An exposed phenylalanine juts from a helix of Rpo11, a subunit of archaeal RNA polymerase, with a stretch of largely hydrophobic surface beside it. A 74-residue helical minibinder was modelled against this site.

Target: MQIKVIKEANEELEFELAGEDHTFCNILTDRLTVNKDVVFAYRIEHPLISSPVVYIKVKEGIEVPQQQEKIVELDDVLGIGAKRKEQLIASGIKYANDLLKADIEELSKSSGIPEKTLERMIKEAEKLDYGRLTAARYVLMESLKKINQDYIQLKEKFSSLN

Starting binder: GFEEFKKAFEKAKKEDDKEKIKSLFAELLEKYEKSGGKDKEVIDEFSYMFQNLGNDPVSFELKIQILEILLANN

That phenylalanine, target F24, lay against binder F50, N55, F60 and K63. The binder's fourth helix continued along the target helix running through R137 to K155. Each round tested substitutions on the best design so far, called the reference. All structures and binding effects here were computed, and only experiments could confirm them.

## Round 1: K63F and L71F

Binder K63 touched target F24 and formed a salt bridge with E20, while binder L71 nestled among target I3, L140 and M141. With both changed to phenylalanine, predicted affinity fell sharply. No reliable binding pose emerged, so the lost charge and the added bulk both remained suspects.

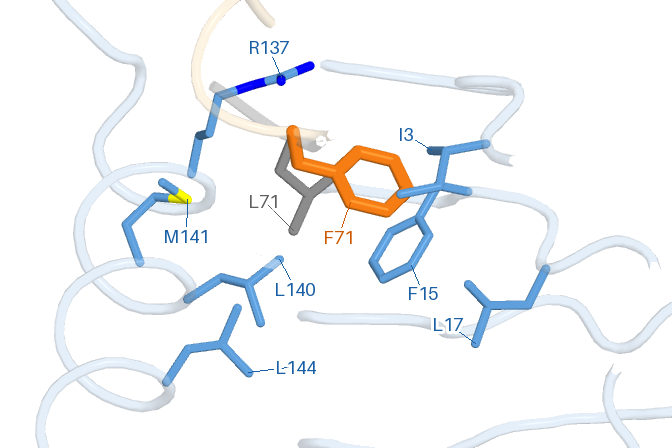
L71F laid onto the earlier pose near target I3, L140 and M141, with the old side chain gray, the new one orange and target residues blue. Only one of the repeated predictions is pictured each time, with dashes for its possible hydrogen bonds; the description keeps to bonds found in a majority of the models.

## Round 2: L71S and N74T

Binder L71 also made a backbone hydrogen bond to target R137, and binder N74 bonded to the backbone of target I3. Introducing serine and threonine was predicted to weaken binding greatly. The pose was again uncertain. Serine may have left a greasy hollow unfilled, though N74T could have contributed.

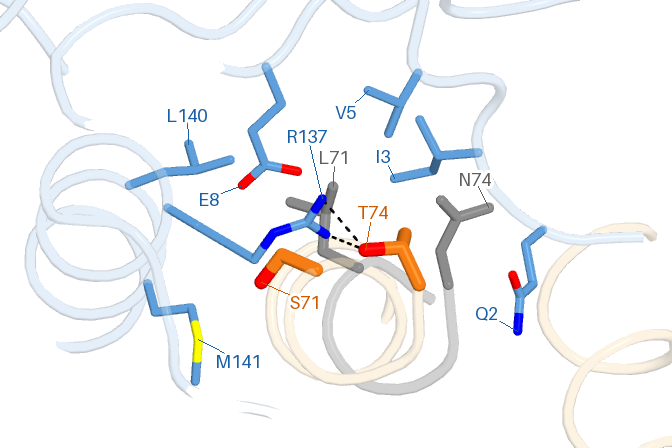
L71S and N74T near target I3, R137, L140 and M141.

## Round 3: L71Y

Tyrosine alone replaced the leucine between target I3, L140 and M141. Per the model, this lowered affinity drastically. There was no dependable pose to inspect, but a rigid ring with a polar tip probably suited the hydrophobic pocket poorly.

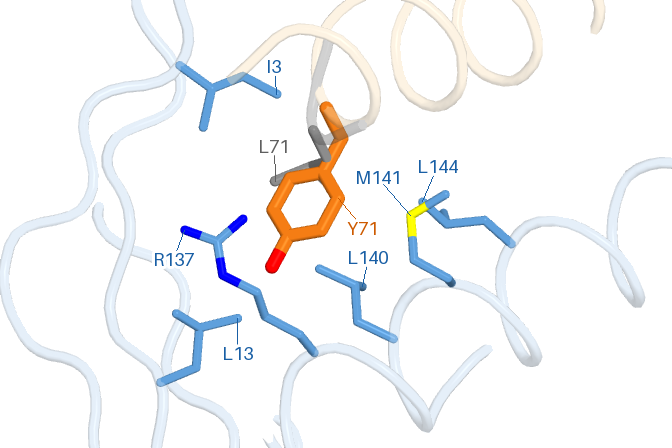
L71Y among target I3, L140, M141 and L144.

## Round 4: I64L and L70A

Binder I64 rested on target L144 and I147, and binder L70 on target Q2 and I3. Taking on both substitutions improved predicted binding, and this design became the reference.

L64 reached target F24, I147 and N148. Target M1 now met binder A70, I43 and S47, forming a backbone hydrogen bond with I43. Leucine's shape may have fitted better, or alanine may have made room for the target's N-terminus.

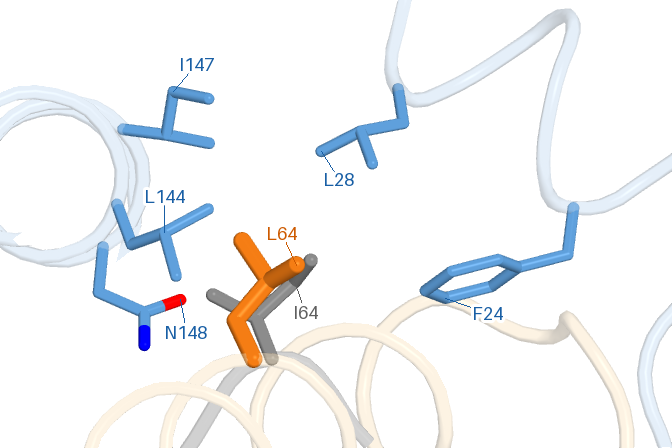
I64L among target F24, L144, I147 and N148.

## Round 5: L71M

Binder L71 now leaned on target L140 and M141. With methionine in its place, modelled binding was weaker than the reference's. M71 kept those contacts and extended to target I3 and F15, so touching more was not enough. Leucine's compact, less flexible side chain may simply have fitted better.

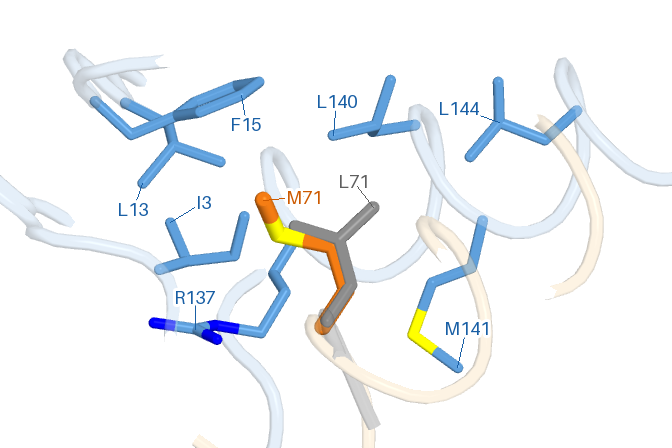
L71M near target I3, F15, L140 and M141.

## Round 6: S47I

Binder S47, in the third helix, sat against target M1. The prediction for isoleucine here was a steep decline. I47 still touched M1, but the backbone bond between M1 and binder I43 disappeared. A bulky, branched side chain may have crowded the target's N-terminus.

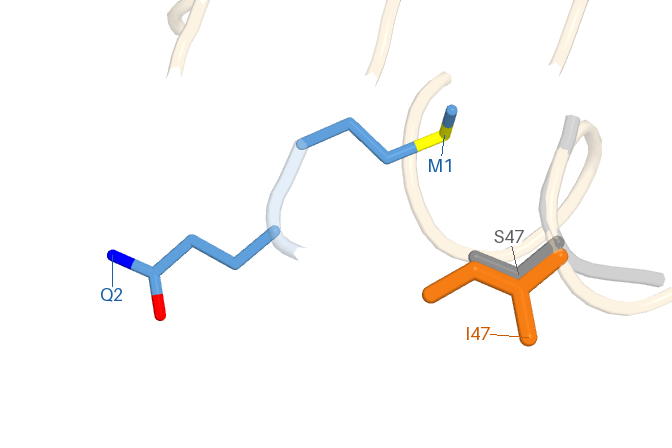
S47I beside target M1 and Q2.

## Round 7: F60W and E61K

Binder F60 covered target F24 and I27, and binder E61 touched target N148, bonding to it through a backbone atom. Introducing tryptophan and lysine weakened predicted binding. W60 found no new partners, while K61 left N148 for target Y151. Either the larger ring or the lost bond could have been responsible.

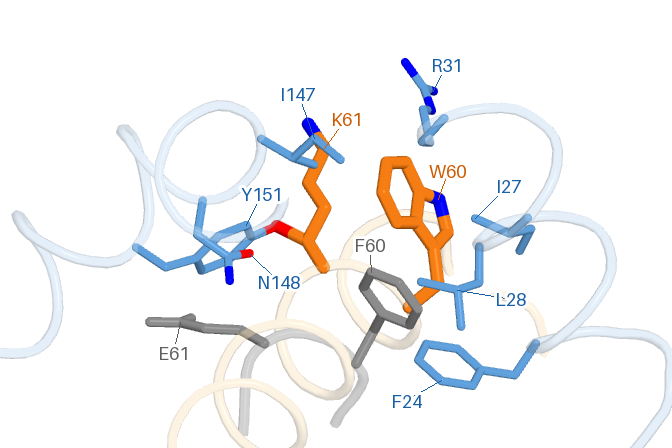
F60W and E61K near target F24, I27, N148 and Y151.

## Round 8: A70L and A72F

Binder A70 touched target M1, and binder A72 only grazed target M141. The model suggested that this pair left affinity about the same, so the reference stayed. L70 traded M1 for target I3, and F72 still hardly reached M141. The extra bulk apparently bought little at this edge.

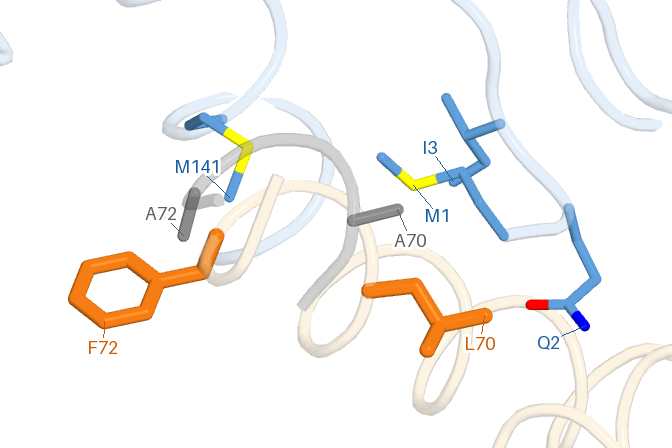
A70L and A72F near target M1, I3 and M141.

## Round 9: I66V and A72I

Binder I66 lay against target M1, with binder A72 at the fringe of target M141. Valine and isoleucine together brought a large predicted loss of binding. V66 kept M1 and I72 settled on M141, although binder E61 lost its bond to target N148. These modest shifts did not explain so large a drop.

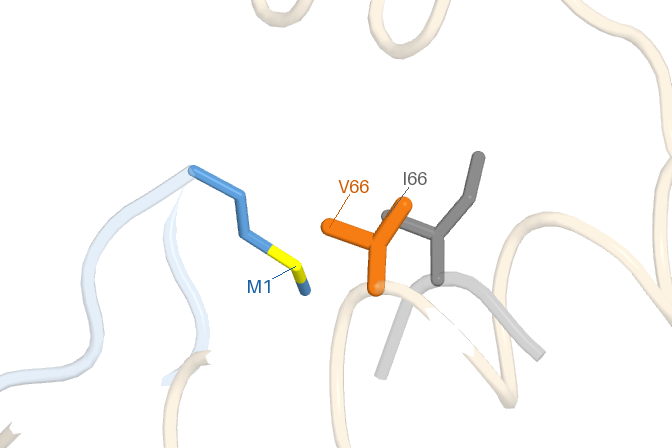
I66V beside target M1.

## Round 10: K22E and E61S

Binder K22 sat close to another positive charge, target K155, while binder E61 contacted target N148. With both substitutions in place, predicted binding was stronger, and the pair was carried forward.

E22 formed a salt bridge with K155, and the small S61 hydrogen-bonded to N148. Turning repulsion into attraction was a plausible benefit, as was the compact polar contact, but their shares could not be separated.

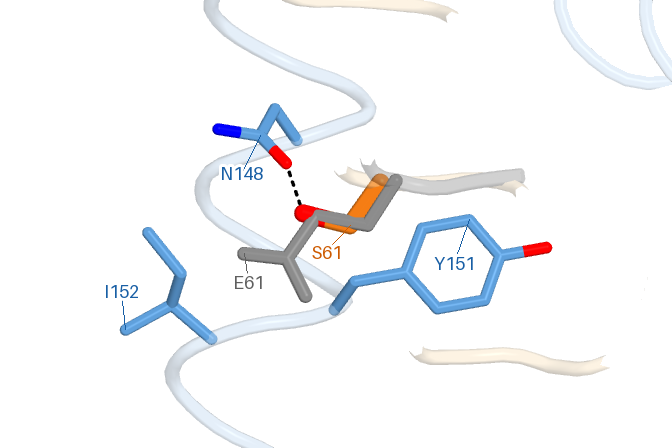
E61S near target N148, Y151 and I152.

## Round 11: K63R and E68Q

Binder K63 paired with target E20, and binder E68 with target K145 while also touching M141. Predicted affinity declined with arginine and glutamine. R63 moved its salt bridge to target D21, and neutral Q68 lay on target L144 and K145 without one. Either change in pairing might have been costly.

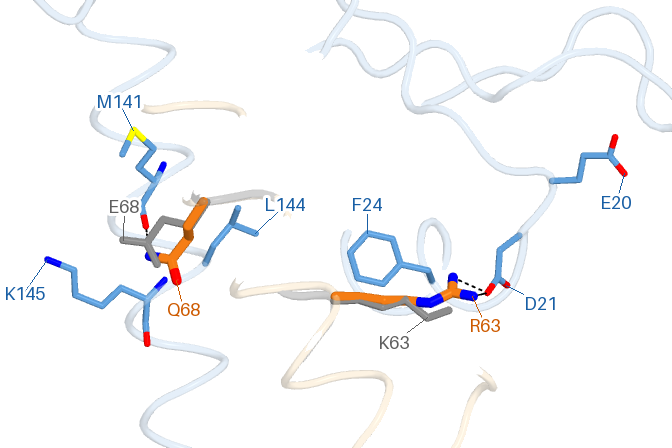
K63R and E68Q near target E20, D21, L144 and K145.

## Round 12: F46A and F50P

Binder F46 brushed target M1, whereas binder F50 spanned target M1, L17, E20 and F24. Introducing alanine and proline was predicted to weaken binding. A46 made no lasting contact, and P50 kept only M1. Losing the broad ring was a likely cause, and proline may also have strained the helix.

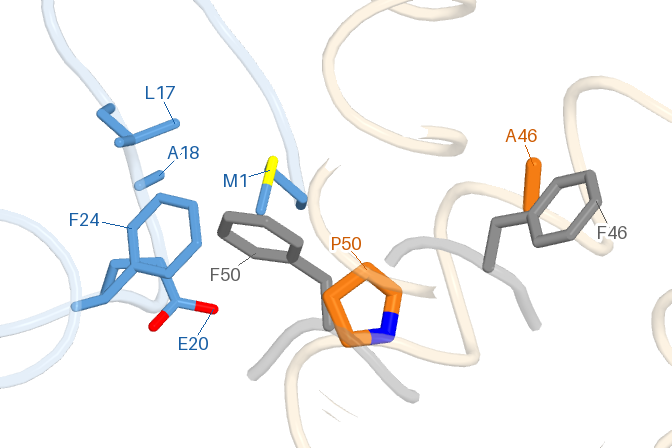
F46A and F50P near target M1, L17, E20 and F24.

## Round 13: L64R and E68F

Binder L64 lay on target I147 and N148, one turn from the bridge between binder E68 and target K145. By the model's estimate, these substitutions cut affinity severely. R64 hydrogen-bonded to target N148 and the L144 backbone, and F68 lay across M141, L144 and K145. Placing a charge in hydrophobic surroundings may have outweighed those gains, though E68F was not tested alone.

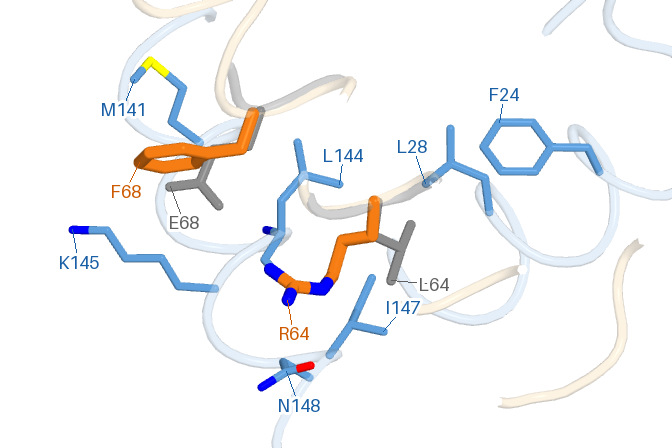
L64R and E68F near target L144, K145, I147 and N148.

## Round 14: S47A and A70L

Binder S47 and A70 both touched target M1, with the serine bonding to its backbone. Adopting both substitutions produced essentially no predicted change, and neither was kept. A47 stayed on M1 while L70 moved to target I3. Small size at position 47 seemed to matter more than the hydroxyl.

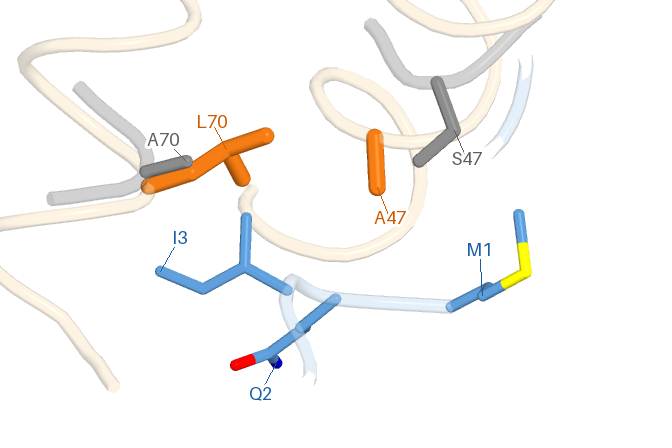
S47A and A70L near target M1, Q2 and I3.

## Round 15: F60I

Binder F60 now contacted target F24, I27 and Y151. With isoleucine there, modelled binding was stronger, making this the new reference. I60 kept I27 and Y151 but released F24, which gained a contact with binder L67. A smaller hydrophobe may have let the helix seat more comfortably.

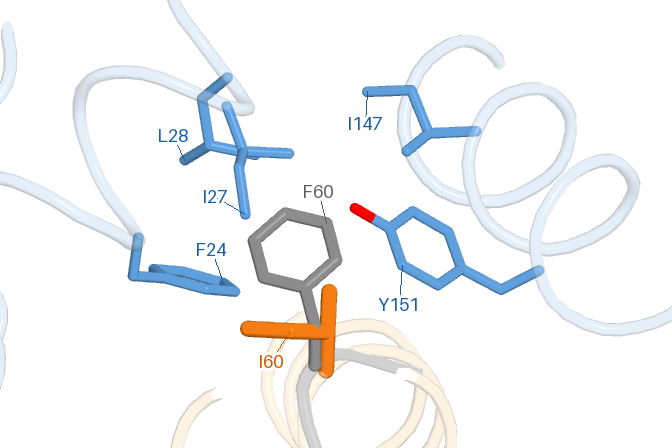
F60I among target F24, I27 and Y151.

## Round 16: S61Y and L64M

Binder S61 hydrogen-bonded to target N148, and binder L64 touched target F24, I147 and N148. The prediction for this pair was a large decline. Y61 bonded to target R31 instead, and M64 shifted toward target I27, L28 and R31. The longer side chains may have displaced the helix.

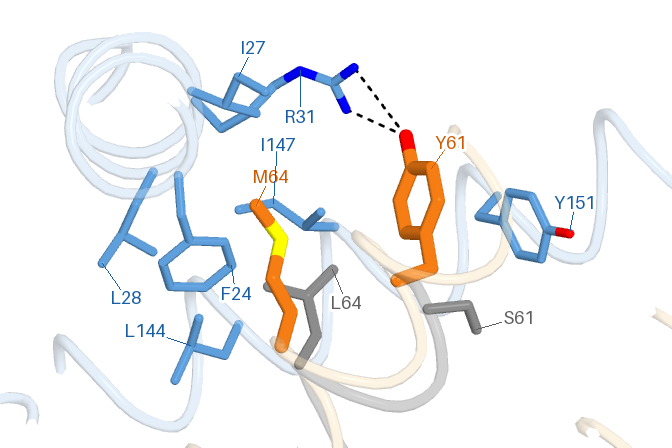
S61Y and L64M near target I27, L28, R31 and Y151.

## Round 17: S61G

Glycine replaced the binder serine that bonded to target N148. Binding was predicted to weaken. G61 scarcely reached N148, suggesting that the hydrogen bond was useful, although glycine can also loosen a helix.

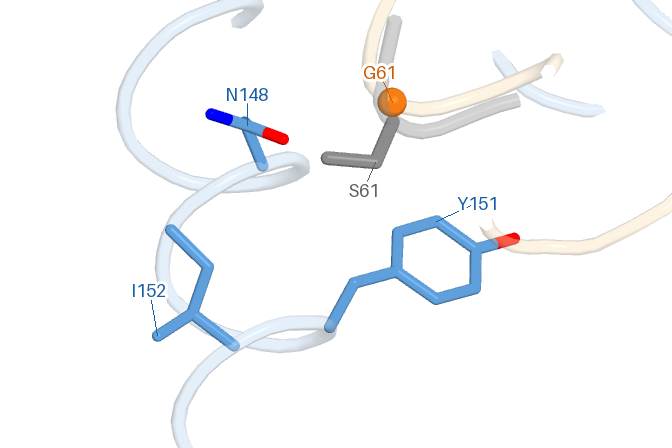
S61G near target N148 and Y151.

## Round 18: E68R

Binder E68 touched target M141 and formed a salt bridge with K145. Per the model, reversing its charge left affinity about the same, and glutamate stayed. R68 sat near the like charge of K145, but paired with target E142 and bonded to the M141 backbone, which probably compensated.

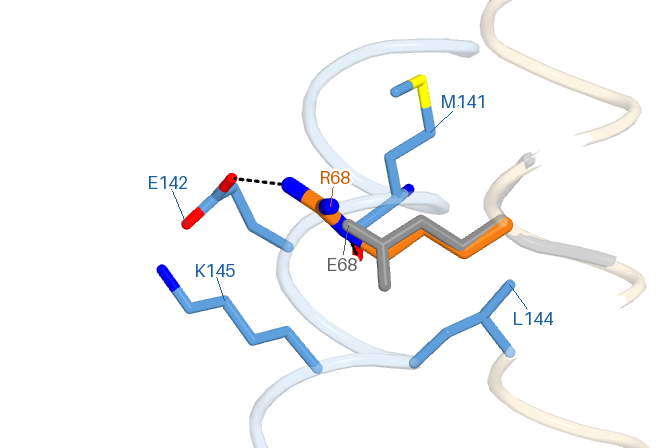
E68R near target M141, E142 and K145.

## Round 19: S61Y

This time tyrosine alone replaced binder S61, the partner of target N148. The result was a large predicted loss of binding. Y61 pressed against target N148 and Y151 without the hydrogen bond, and may have been too bulky. This substitution could therefore have accounted for round 16, leaving L64M's effect unknown.

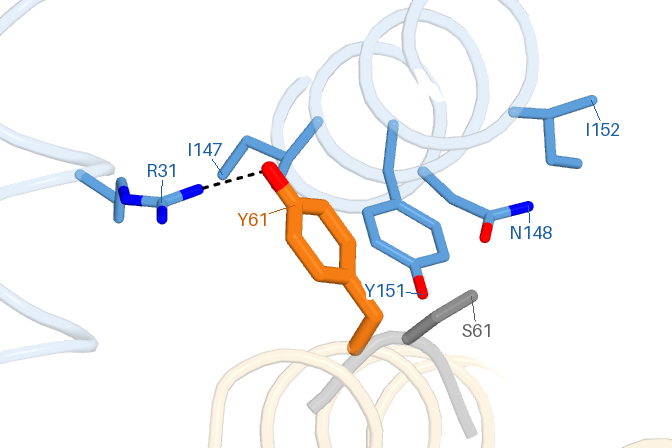
S61Y near target N148, Y151 and I152.

## What the target wants

The best design came from round 15 and carried K22E, F60I, E61S, I64L and L70A. Its interface was modelled with confidence, and its predicted binding was far better than the starting binder's.

Final binder: GFEEFKKAFEKAKKEDDKEKIESLFAELLEKYEKSGGKDKEVIDEFSYMFQNLGNDPVSISLKLQILEIALANN

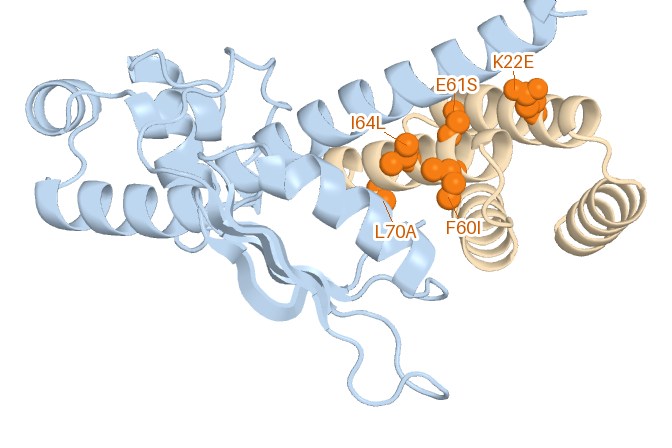
The final complex, with the target pale blue, the binder pale orange and side chains that differ from the start as orange spheres.

The predictions favored medium-sized aliphatic side chains along the binder's fourth helix: I60 against target I27 and Y151, L64 and L67 around target F24, and L71 on target L140 and M141. Every design that replaced L71 fared worse. Binder F50 added broad cover from the third helix, though it was changed only alongside F46.

Around that core, the predictions favored a small residue at binder position 47 beside target M1, and serine at 61 for target N148. The best design also matched charges, pairing binder E22 with target K155 and binder K63 with target E20. Position 68 accepted either glutamate or arginine, and 70 appeared to take alanine or leucine.

The clearest things to avoid were isoleucine at 47, tyrosine or glycine at 61, and tyrosine or methionine at 71, with arginine at 64 also suspect. In these models, a side chain that fitted its space generally did better than a larger one that touched more of the target.